The target is an F420-dependent NADP oxidoreductase from Porphyromonadaceae, or possibly one domain of that protein. The site is made mostly of loops and carries both acidic and basic side chains. The binder is a 113-residue nanobody (VHH). All structures and binding outcomes here are computed, and none comes from an experiment.

Target sequence: MTAERIVLLGAGRLATHLSRALKAYAPERRIVQIYSPGGHSARRLAESLGDDVQVASRVDELDRTADCYLFAVPDTAIAEVAESLSVHSIGGDALWVHVSGATPLEALSLGHRDAAVLYPLQTFSEGRELDFRKVPLYLEGATPEAKTAVEALGRELSDVVSWATSEQRQVLHIAAVVACNFSNYLIGRAESLLVAQGLPPKAILPLLDEMNEKLHHLPAVEAQTGPAQRGDKETIRRHQAFLIKSGEAELAALYDELSTAIQHIYGAISR

Starting nanobody: EVQLVESGGGVVQPGGSLRLSCVASRIIYILTRVAWYRQTPGNQRDWLATILLDGSTRYADSVKGRFTVSRDNAKNTVYLQMNSLRPEDTALYYCRDRQHDYWGQGTLVTVSS

Predicted starting complex, target first:
């Protein structure tokens, strides 16, 4: 049995989780080399993975017969690193894969035939354990050979694999920002309100748990609650007055915008 | 155990031509995606050309226009035709089948006067 040899380009948070997932779930594939500019982060990651992983600090030091070049560098570096591989004639007969939601396939496929995307829809934090088997992977490939190869890789890493174009990945990324990143900001503002009143910031966690549980069973539009959804103008007015009196005028304005948006949706439905 | 076997290497003068052949050591092993590489002393093996089972081809910029990869599926054989050879083409030439990652032992090409 021939082991698939992988060069990992990048050593950040996603590269770390991806390399651990490869070691755990794809035993027939080996990371033979890790690259980062200057080599310092690559060395730390290589040491954490153990045996026989080489470090490259420059592109011209990269392994030239590897089967896959996995681009886990920052989004802004993908095209530059790909151009450097091409200039040095590295990996001309290999699969090139990037992992960015925001970067089109063409960042690789304009200069390399067997190019693909393997986009994991998840937030990655240093030090946090993650069950990669549950991370949705969205795949794209420039050729039939690239599609077959990236699909085999994706299904080894995750139980949840789908195809998405570069445009669909952009939509997925926008949806993730709205649903997760903006929600986290709002939760942070709610915590600050609680703390300002001497209440524990974790008091709202059981409520958030129930909200997430309902979404497994209902569309979000059917799960909406609260004074804006039911047209309770008196409660909205009292909350805004409290926020303004408490020096939270910016939060009061946001509260008004969101209440108005919800009322437009549910006011139209109830008519 | 399957190995690939290259042949056709030798000594040739600049501007000359050579044709390399690649076969499998076991007759039941059908070559599929075959790539040619070359290696100079002190360096890694560099990719030159690839041919797929359907005959489609790809070339590295360094050899495009001078080298041609081809196949005879009836003979289960892949060829590398090298024309207009230069001294910098002196190397050990390998074939590789990507389906199971089998390599040959290499055939030496020397371009010198």
């Amino acid at each position: 049995m021939t082991a698939e040899r992988i060069v990992l380009l990048g050593a950040g948070r996603l590269a770390t989780h991806l390399s651990r997932a490869l070691k755990a779930y794809a035993p027939e594939r080996r990371i033979v080399q890790i690259y980062s500019p200057g080599g310092h982060s690559a060395r730390r990651l290589a040491e954490s993975l153990g045996d026989d992983v080489q470090v490259a600090s420059r592109v011209d030091e990269l392994d030239r017969t590897a089967d896959c070049y996995l681009f886990a560098v920052p989004d802004t570096a993908i095209a530059e690193v790909a151009e450097s591989l091409s200039v040095h004639s590295i990996g001309g007969d290999a699969l090139w894969v990037h992992v960015s939601g925001a970067t089109p396939l063409e960042a690789l496929s304009l200069g390399h035939r067997d190019a693909a995307v393997l986009y994991p829809l998840q937030t990655f934090s240093e030090g946090r354990e993650l069950d990669f088997r549950k991370v949705p992977l969205y795949l794209e490939g420039a050729t039939p050979e690239a599609k077959t190869a990236v699909e085999a890789l994706g299904r080894e890493l995750s139980d949840v694999v789908s195809w998405a174009t570069s445009e669909q990945r952009q939509v997925l990324h926008i949806a993730a920002v709205v649903a997760c990143n903006f929600s986290n900001y709002l939760i942070g503002r709610a915590e600050s309100l609680l703390v300002a009143q001497g209440l524990p910031p974790k008091a709202i966690l059981p409520l958030l748990d129930e909200m997430n549980e309902k979404l497994h069973h209902l569309p979000a539009v059917e799960a909406q609650t609260g004074p804006a959804q039911r047209g309770d103008k008196e409660t909205i007015r009292r909350h805004q007055a409290f926020l303004i009196k408490s020096g939270e005028a910016e939060l009061a304005a946001l509260y008004d915008e969101l209440s108005t948006a919800i009322q437009h949706i549910y006011g139209a439905i109830s008519r | 155990e399957v190995q690939l076997v290259e042949s056709g290497g030798g000594v040739v003068q600049p501007g000359g031509s050579l044709r390399l052949s690649c076969v499998a050591s076991r007759i039941i092993y059908i070559l599929t995606r075959v790539a040619w590489y070359r290696q100079t002393p002190g360096n890694q093996r560099d990719w030159l050309a690839t041919i797929l089972l359907d005959g489609s081809t790809r070339y590295a910029d360094s050899v495009k226009g001078r080298f041609t990869v081809s196949r005879d599926n009836a003979k289960n054989t892949v060829y590398l035709q090298m024309n207009s050879l230069r001294p910098e083409d002196t190397a050990l030439y390998y074939c590789r089948d990507r389906q199971h990652d089998y390599w040959g032992q290499g055939t030496l090409v020397t371009v010198s006067s």

Numbering runs sequentially along each chain, with no antibody scheme applied. On the target, the site spans the N-terminus, the stretch from E61 to D67, the loops around D93 and R113, and the helical residue E145.

In the starting model, the nanobody's R33, R96 and R98 form salt bridges with the target's aspartates D67, D93 and D114. The framework contributes too: binder Y37 and W103 rest against target T65, W47 covers G92 and D93, and Q44 and D46 engage R64. Every substitution below is in the nanobody, and each round is compared with the working design, the best one up to that point.

## Round 1: R98E+H100K

R98E+H100K ranks worse than the starting design. In CDR3, R98 forms salt bridges with target D67 and D93 and hydrogen-bonds to the D93 backbone, while H100 only grazes target T2. The variant has no reliable pose, so its contacts are unknown. A glutamate between two aspartates would probably be repelled, although the effect of H100K cannot be separated out.

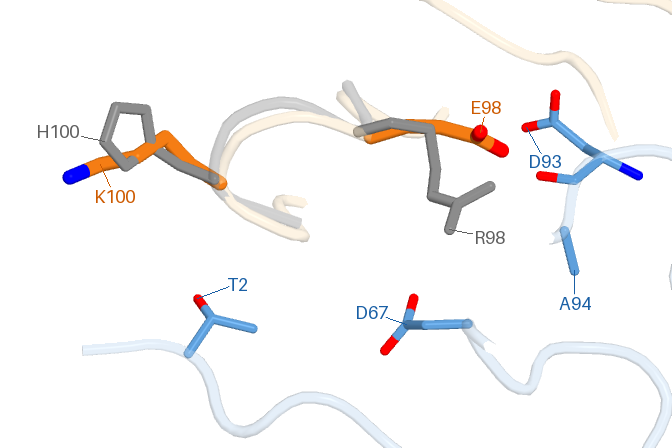
R98E+H100K is laid onto the earlier pose near target T2, D67, D93 and A94, with old side chains in gray, new ones in orange and target residues in blue. In every panel, a dashed line is a polar contact in that particular model; only those that persist from model to model count as bonds in the text.

## Round 2: R58E+D101T

The prediction for R58E+D101T is worse binding. R58 in CDR2 lies against target R113, and D101 in CDR3 touches target T2 while sitting near D67. Both substitutions remove a like-charge pairing, which looks attractive on paper, yet the model cannot place the variant with confidence. Arginines can stack through their flat guanidinium groups, so the R58 contact may be more useful than its charge suggests.

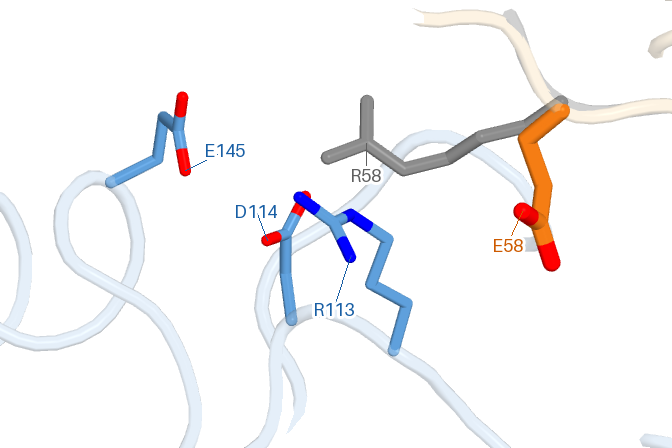
R58E is overlaid on the earlier pose beside target R113, D114 and E145.

## Round 3: T50P+R98K

With T50P+R98K the nanobody ranks worse. T50 in CDR2 touches target D93 and hydrogen-bonds to it, and R98 bridges D67 and D93. No dependable pose emerges for the variant. Lysine preserves the positive charge, whereas proline removes a hydroxyl and constrains the backbone, making T50P the likelier culprit. The starting sequence remains the working design.

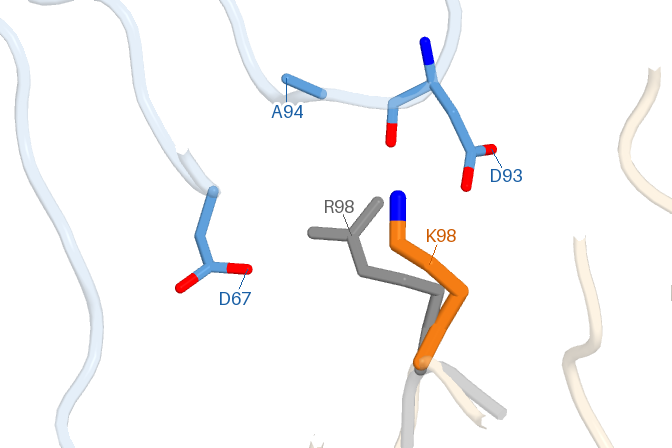
R98K is placed on the earlier pose with target D67, D93 and A94.

## Round 4: I30S+S56D

I30S+S56D is predicted to bind better and becomes the working design. Position 30 in CDR1 has no lasting target contact as either residue. S56 in CDR2 has none either, but D56 forms a salt bridge with target R113, despite coming close to the acidic E145. Binder R58 also gains a salt bridge with E145. These new charge pairs plausibly explain the gain, though I30S could contribute indirectly.

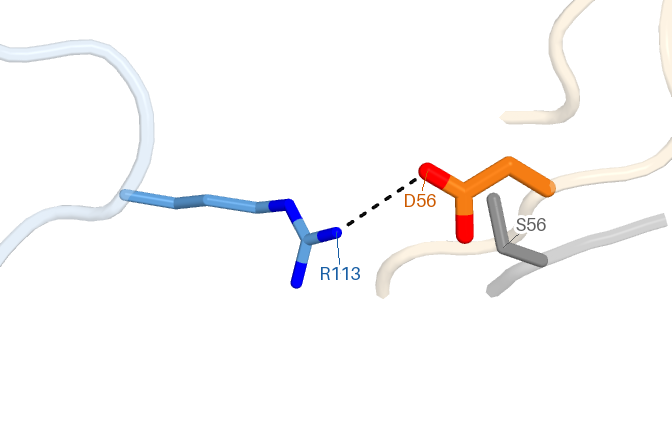
S56D is shown next to target R113.

## Round 5: L53D+R98K

L53D+R98K ranks better, and both substitutions are carried forward. Position 53 in CDR2 makes no consistent contact before or after. K98 reproduces what arginine does, bridging to target D67 and D93 and hydrogen-bonding to the D93 backbone. Meanwhile, binder R33 loses its salt bridge with D114, so the contacts do not explain the improvement. Lysine is evidently acceptable at 98 in this background, which adds to the suspicion of proline in round 3.

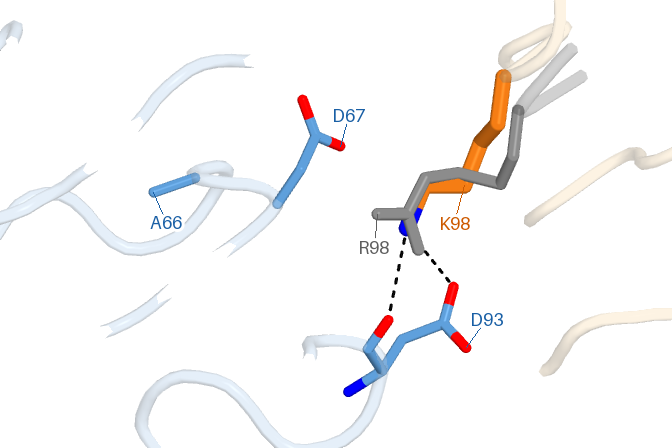
R98K appears among target A66, D67 and D93.

## Round 6: L52Y

L52Y, made alone, improves predicted binding and joins the working design. L52 in CDR2 only brushes target E145, whereas Y52 lies against R113. An aromatic ring suits an arginine neighbour, offering a broad surface and possibly a cation–π interaction.

The surrounding contacts shift as well. Binder R33 regains its salt bridge with target D114 and hydrogen-bonds to the D93 backbone, A35 settles against D93, and R58 gives up a salt bridge with D114. The gain belongs to this substitution, but may arise partly through that rearrangement.

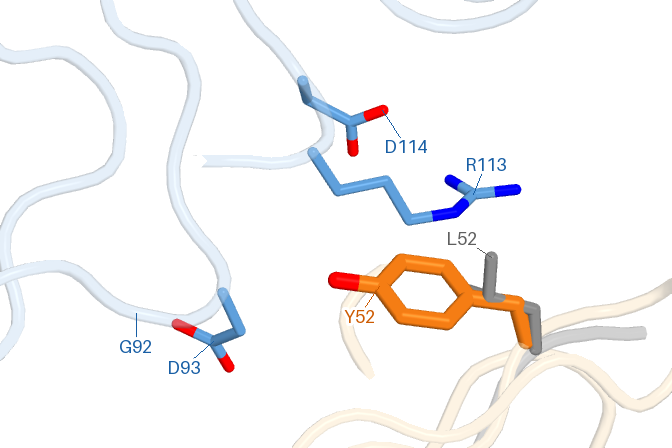
L52Y is shown with the old binder laid onto the new pose, near target G92, D93, R113 and D114.

## Round 7: R58D+H100V

R58D+H100V ranks far worse than the working design. Beforehand, R58 rests on target R113 and H100 makes only slight contact with target M1. Afterwards there is no trustworthy pose to inspect. As in round 2, an acid at 58 accompanies a loss, perhaps because it cannot stack like arginine and adds negative charge to an already acidic CDR2. H100V may share the blame.

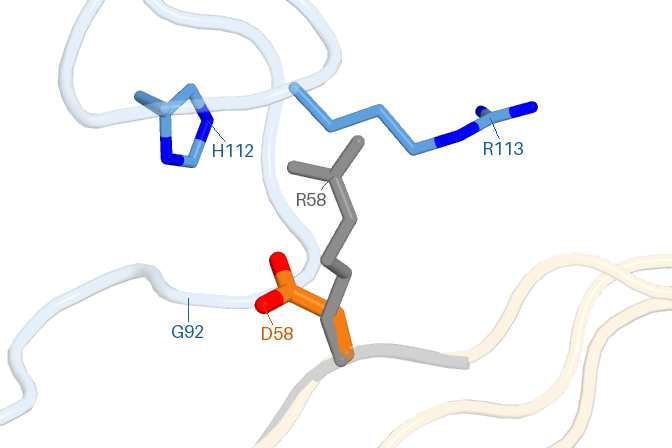
R58D is superimposed on the earlier pose alongside target G92, H112 and R113.

## Round 8: Y52R+R58N

Predicted binding is worse for Y52R+R58N. Like the tyrosine, R52 lies against target R113, and it adds salt bridges with D114 and E145, but it also brings positive charge up to R113. N58 leaves R113 and just skims G92. Elsewhere, binder D54 loses its salt bridge with R113, and D53 is no longer close to E145. The new charge pairs apparently fail to make up for the disrupted arrangement around R113.

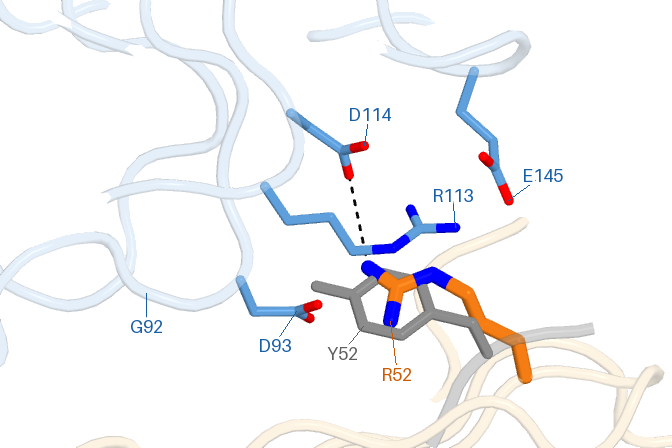
Y52R is drawn with target G92, D93, R113, D114 and E145.

## Round 9: Y52L+R96H

Y52L+R96H is predicted to bind far worse, and its position on the target is uncertain. Y52L reverses round 6, removing the ring from target R113. R96 in CDR3 normally lies against target T65, hydrogen-bonds to its backbone and forms a salt bridge with D67. Histidine is shorter and mostly neutral, so it is unlikely to do the same. Both changes probably cost something.

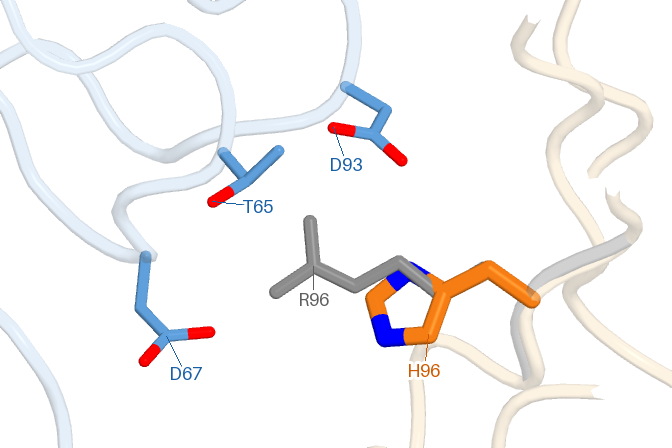
R96H is set onto the earlier pose by target T65, D67 and D93.

## Round 10: R33Y+D54L

R33Y+D54L comes out far worse in the ranking. In the working design, R33 in CDR1 hydrogen-bonds to the target's D93 backbone and pairs with D114, while D54 in CDR2 pairs with R113. The variant yields no convincing pose. Neither replacement can form a salt bridge, a likely cause of the drop, but their separate shares are unknown.

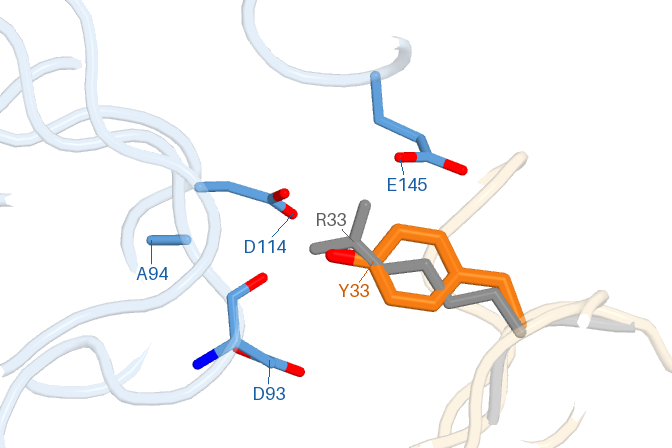
R33Y is overlaid on the earlier pose near target D93, A94, D114 and E145.

## Round 11: R33S

On its own, R33S ranks far worse. Where arginine reaches the target's D93 backbone and D114, serine holds no stable contact. Binder K98 also loses its salt bridge with D93, and D53 is no longer near E145. The long, positive side chain at 33 seems both to grip the target and to keep neighbouring contacts in place, which fits the result with tyrosine in round 10.

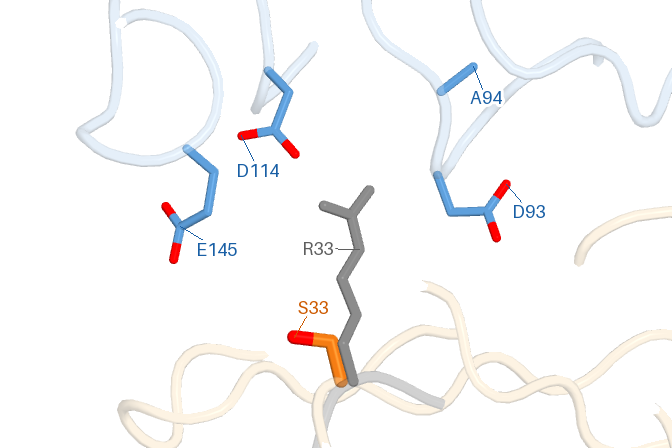
R33S is shown with target D93, A94, D114 and E145.

## Round 12: R58E+R96L

For R58E+R96L, predicted binding is far worse. The pair removes the arginine resting on target R113 and the one holding T65 and D67, and the model finds no secure placement. Leucine might still touch T65, but its side chain can neither donate a hydrogen bond nor balance the charge of D67. Either substitution could account for the loss.

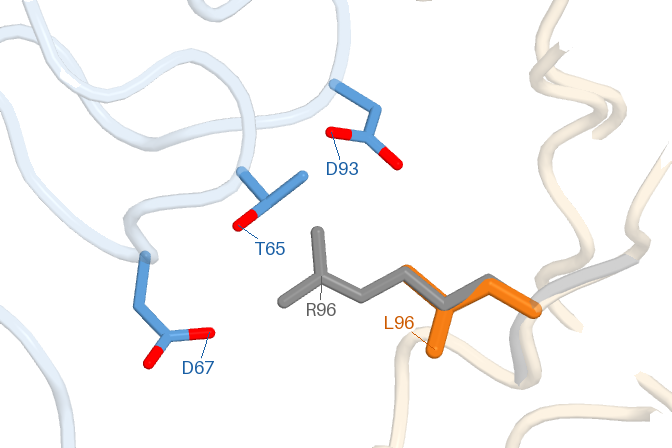
R96L is laid onto the earlier pose beside target T65, D67 and D93.

## Round 13: D54S+R58E

The D54S+R58E variant ranks far worse. Both original CDR2 residues address target R113, D54 through a salt bridge and R58 by lying against it. With the new pose unresolved, there is no evidence that E58 takes over the salt bridge. Moving the negative charge along CDR2 is apparently not an even trade.

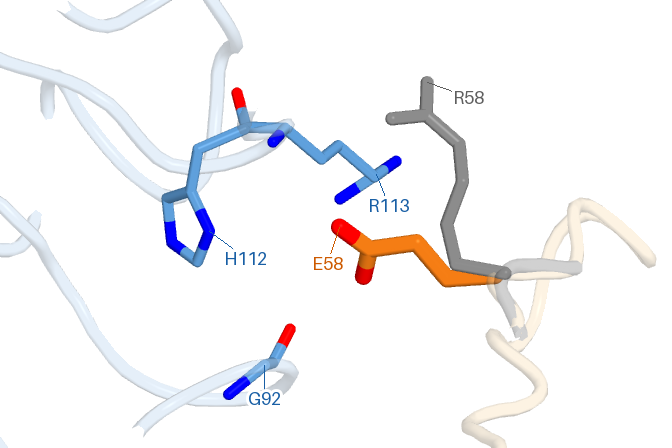
R58E is placed on the earlier pose with target G92, H112 and R113.

## Round 14: D54L+R96S

D54L+R96S is expected to bind far worse. It takes away D54's pairing with target R113 along with R96's hold on T65 and D67, and no well-defined complex results. Leucine has no charge to offer, and serine is probably too short to stand in for arginine, so both regions may be weakened at once.

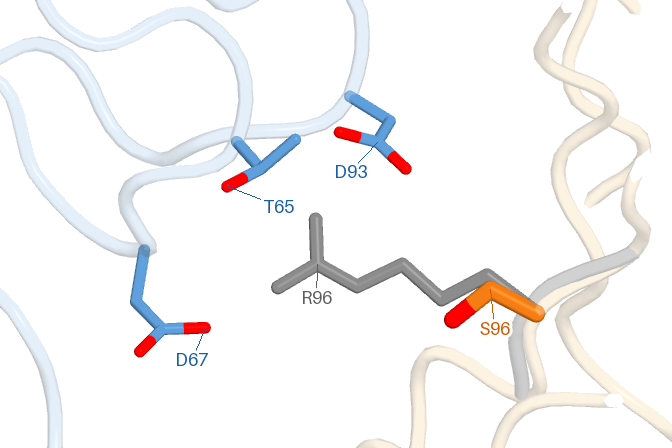
R96S is superimposed on the earlier pose near target T65, D67 and D93.

## Round 15: R96Q

The single substitution R96Q ranks far worse. Glutamine keeps none of the arginine's contacts with target T65 and D67, and only grazes D93. Binder A35 also comes off D93, W103 comes off T65, and D101 is no longer near D67. A fairly long polar side chain is not enough here, suggesting that arginine's charge and reach help seat the nearby framework.

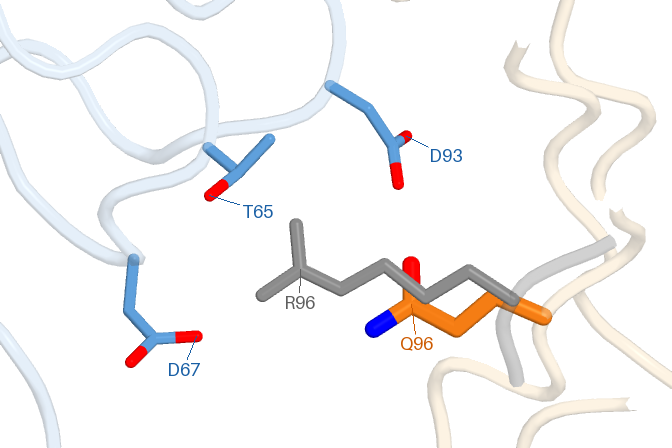
R96Q appears with target T65, D67 and D93.

## Round 16: R96T

R96T is predicted to bind worse. Threonine makes no persistent target contact, leaving the arginine's place at T65 and D67 vacant. Binder K98 picks up hydrogen bonds to the backbone of target T65 and A66, but abandons its contacts with D93. This partial compensation may be why the loss is smaller than with glutamine. The working design is unchanged.

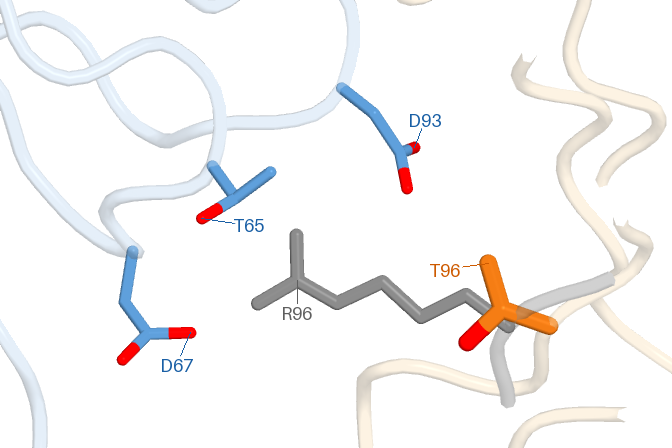
R96T is drawn beside target T65, D67 and D93.

## The resulting design

The best design overall is the one from round 6, carrying I30S+L52Y+L53D+S56D+R98K. It ranks far better than the start, and its interface is predicted with confidence.

Final nanobody: EVQLVESGGGVVQPGGSLRLSCVASRIIYSLTRVAWYRQTPGNQRDWLATIYDDGDTRYADSVKGRFTVSRDNAKNTVYLQMNSLRPEDTALYYCRDKQHDYWGQGTLVTVSS

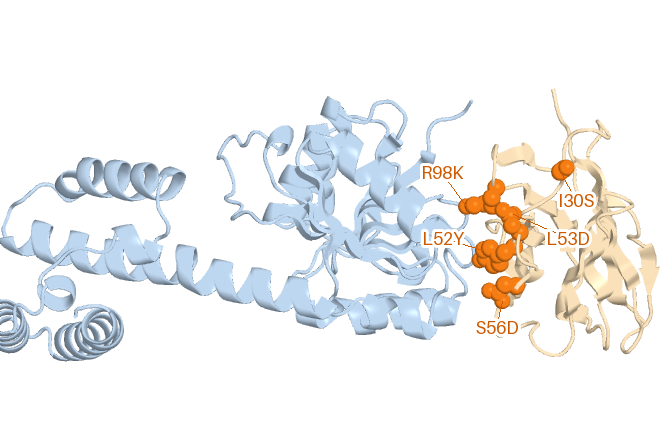
The whole final complex shows the target in pale blue and the binder in pale orange, with side chains that differ from the start as orange spheres.

## What this target wants

The predictions favor long, positive side chains facing the target's aspartates. The clearest cases are binder R33, at target D93 and D114, and binder R96, at T65 and D67, since replacing either alone lowers the ranking. At binder position 98, lysine or arginine can bridge D67 and D93.

Around target R113, they favor tyrosine at binder position 52, aspartates at 54 and 56, and arginine at 58. Only the tyrosine is supported by a single substitution, so the rest is less certain. Binder Y37, Q44, D46, W47 and W103 supply framework contacts with the target's L62–T65 stretch and G92–D93 loop, although none is varied here.

The predictions argue against neutral residues at 33 and 96 and, more tentatively, against an acid at 58 or 98, proline at 50, or removing the charge at 54. They also caution against treating every like-charge neighbour as a defect: each variant that replaces R58 ranks lower, albeit always alongside another change.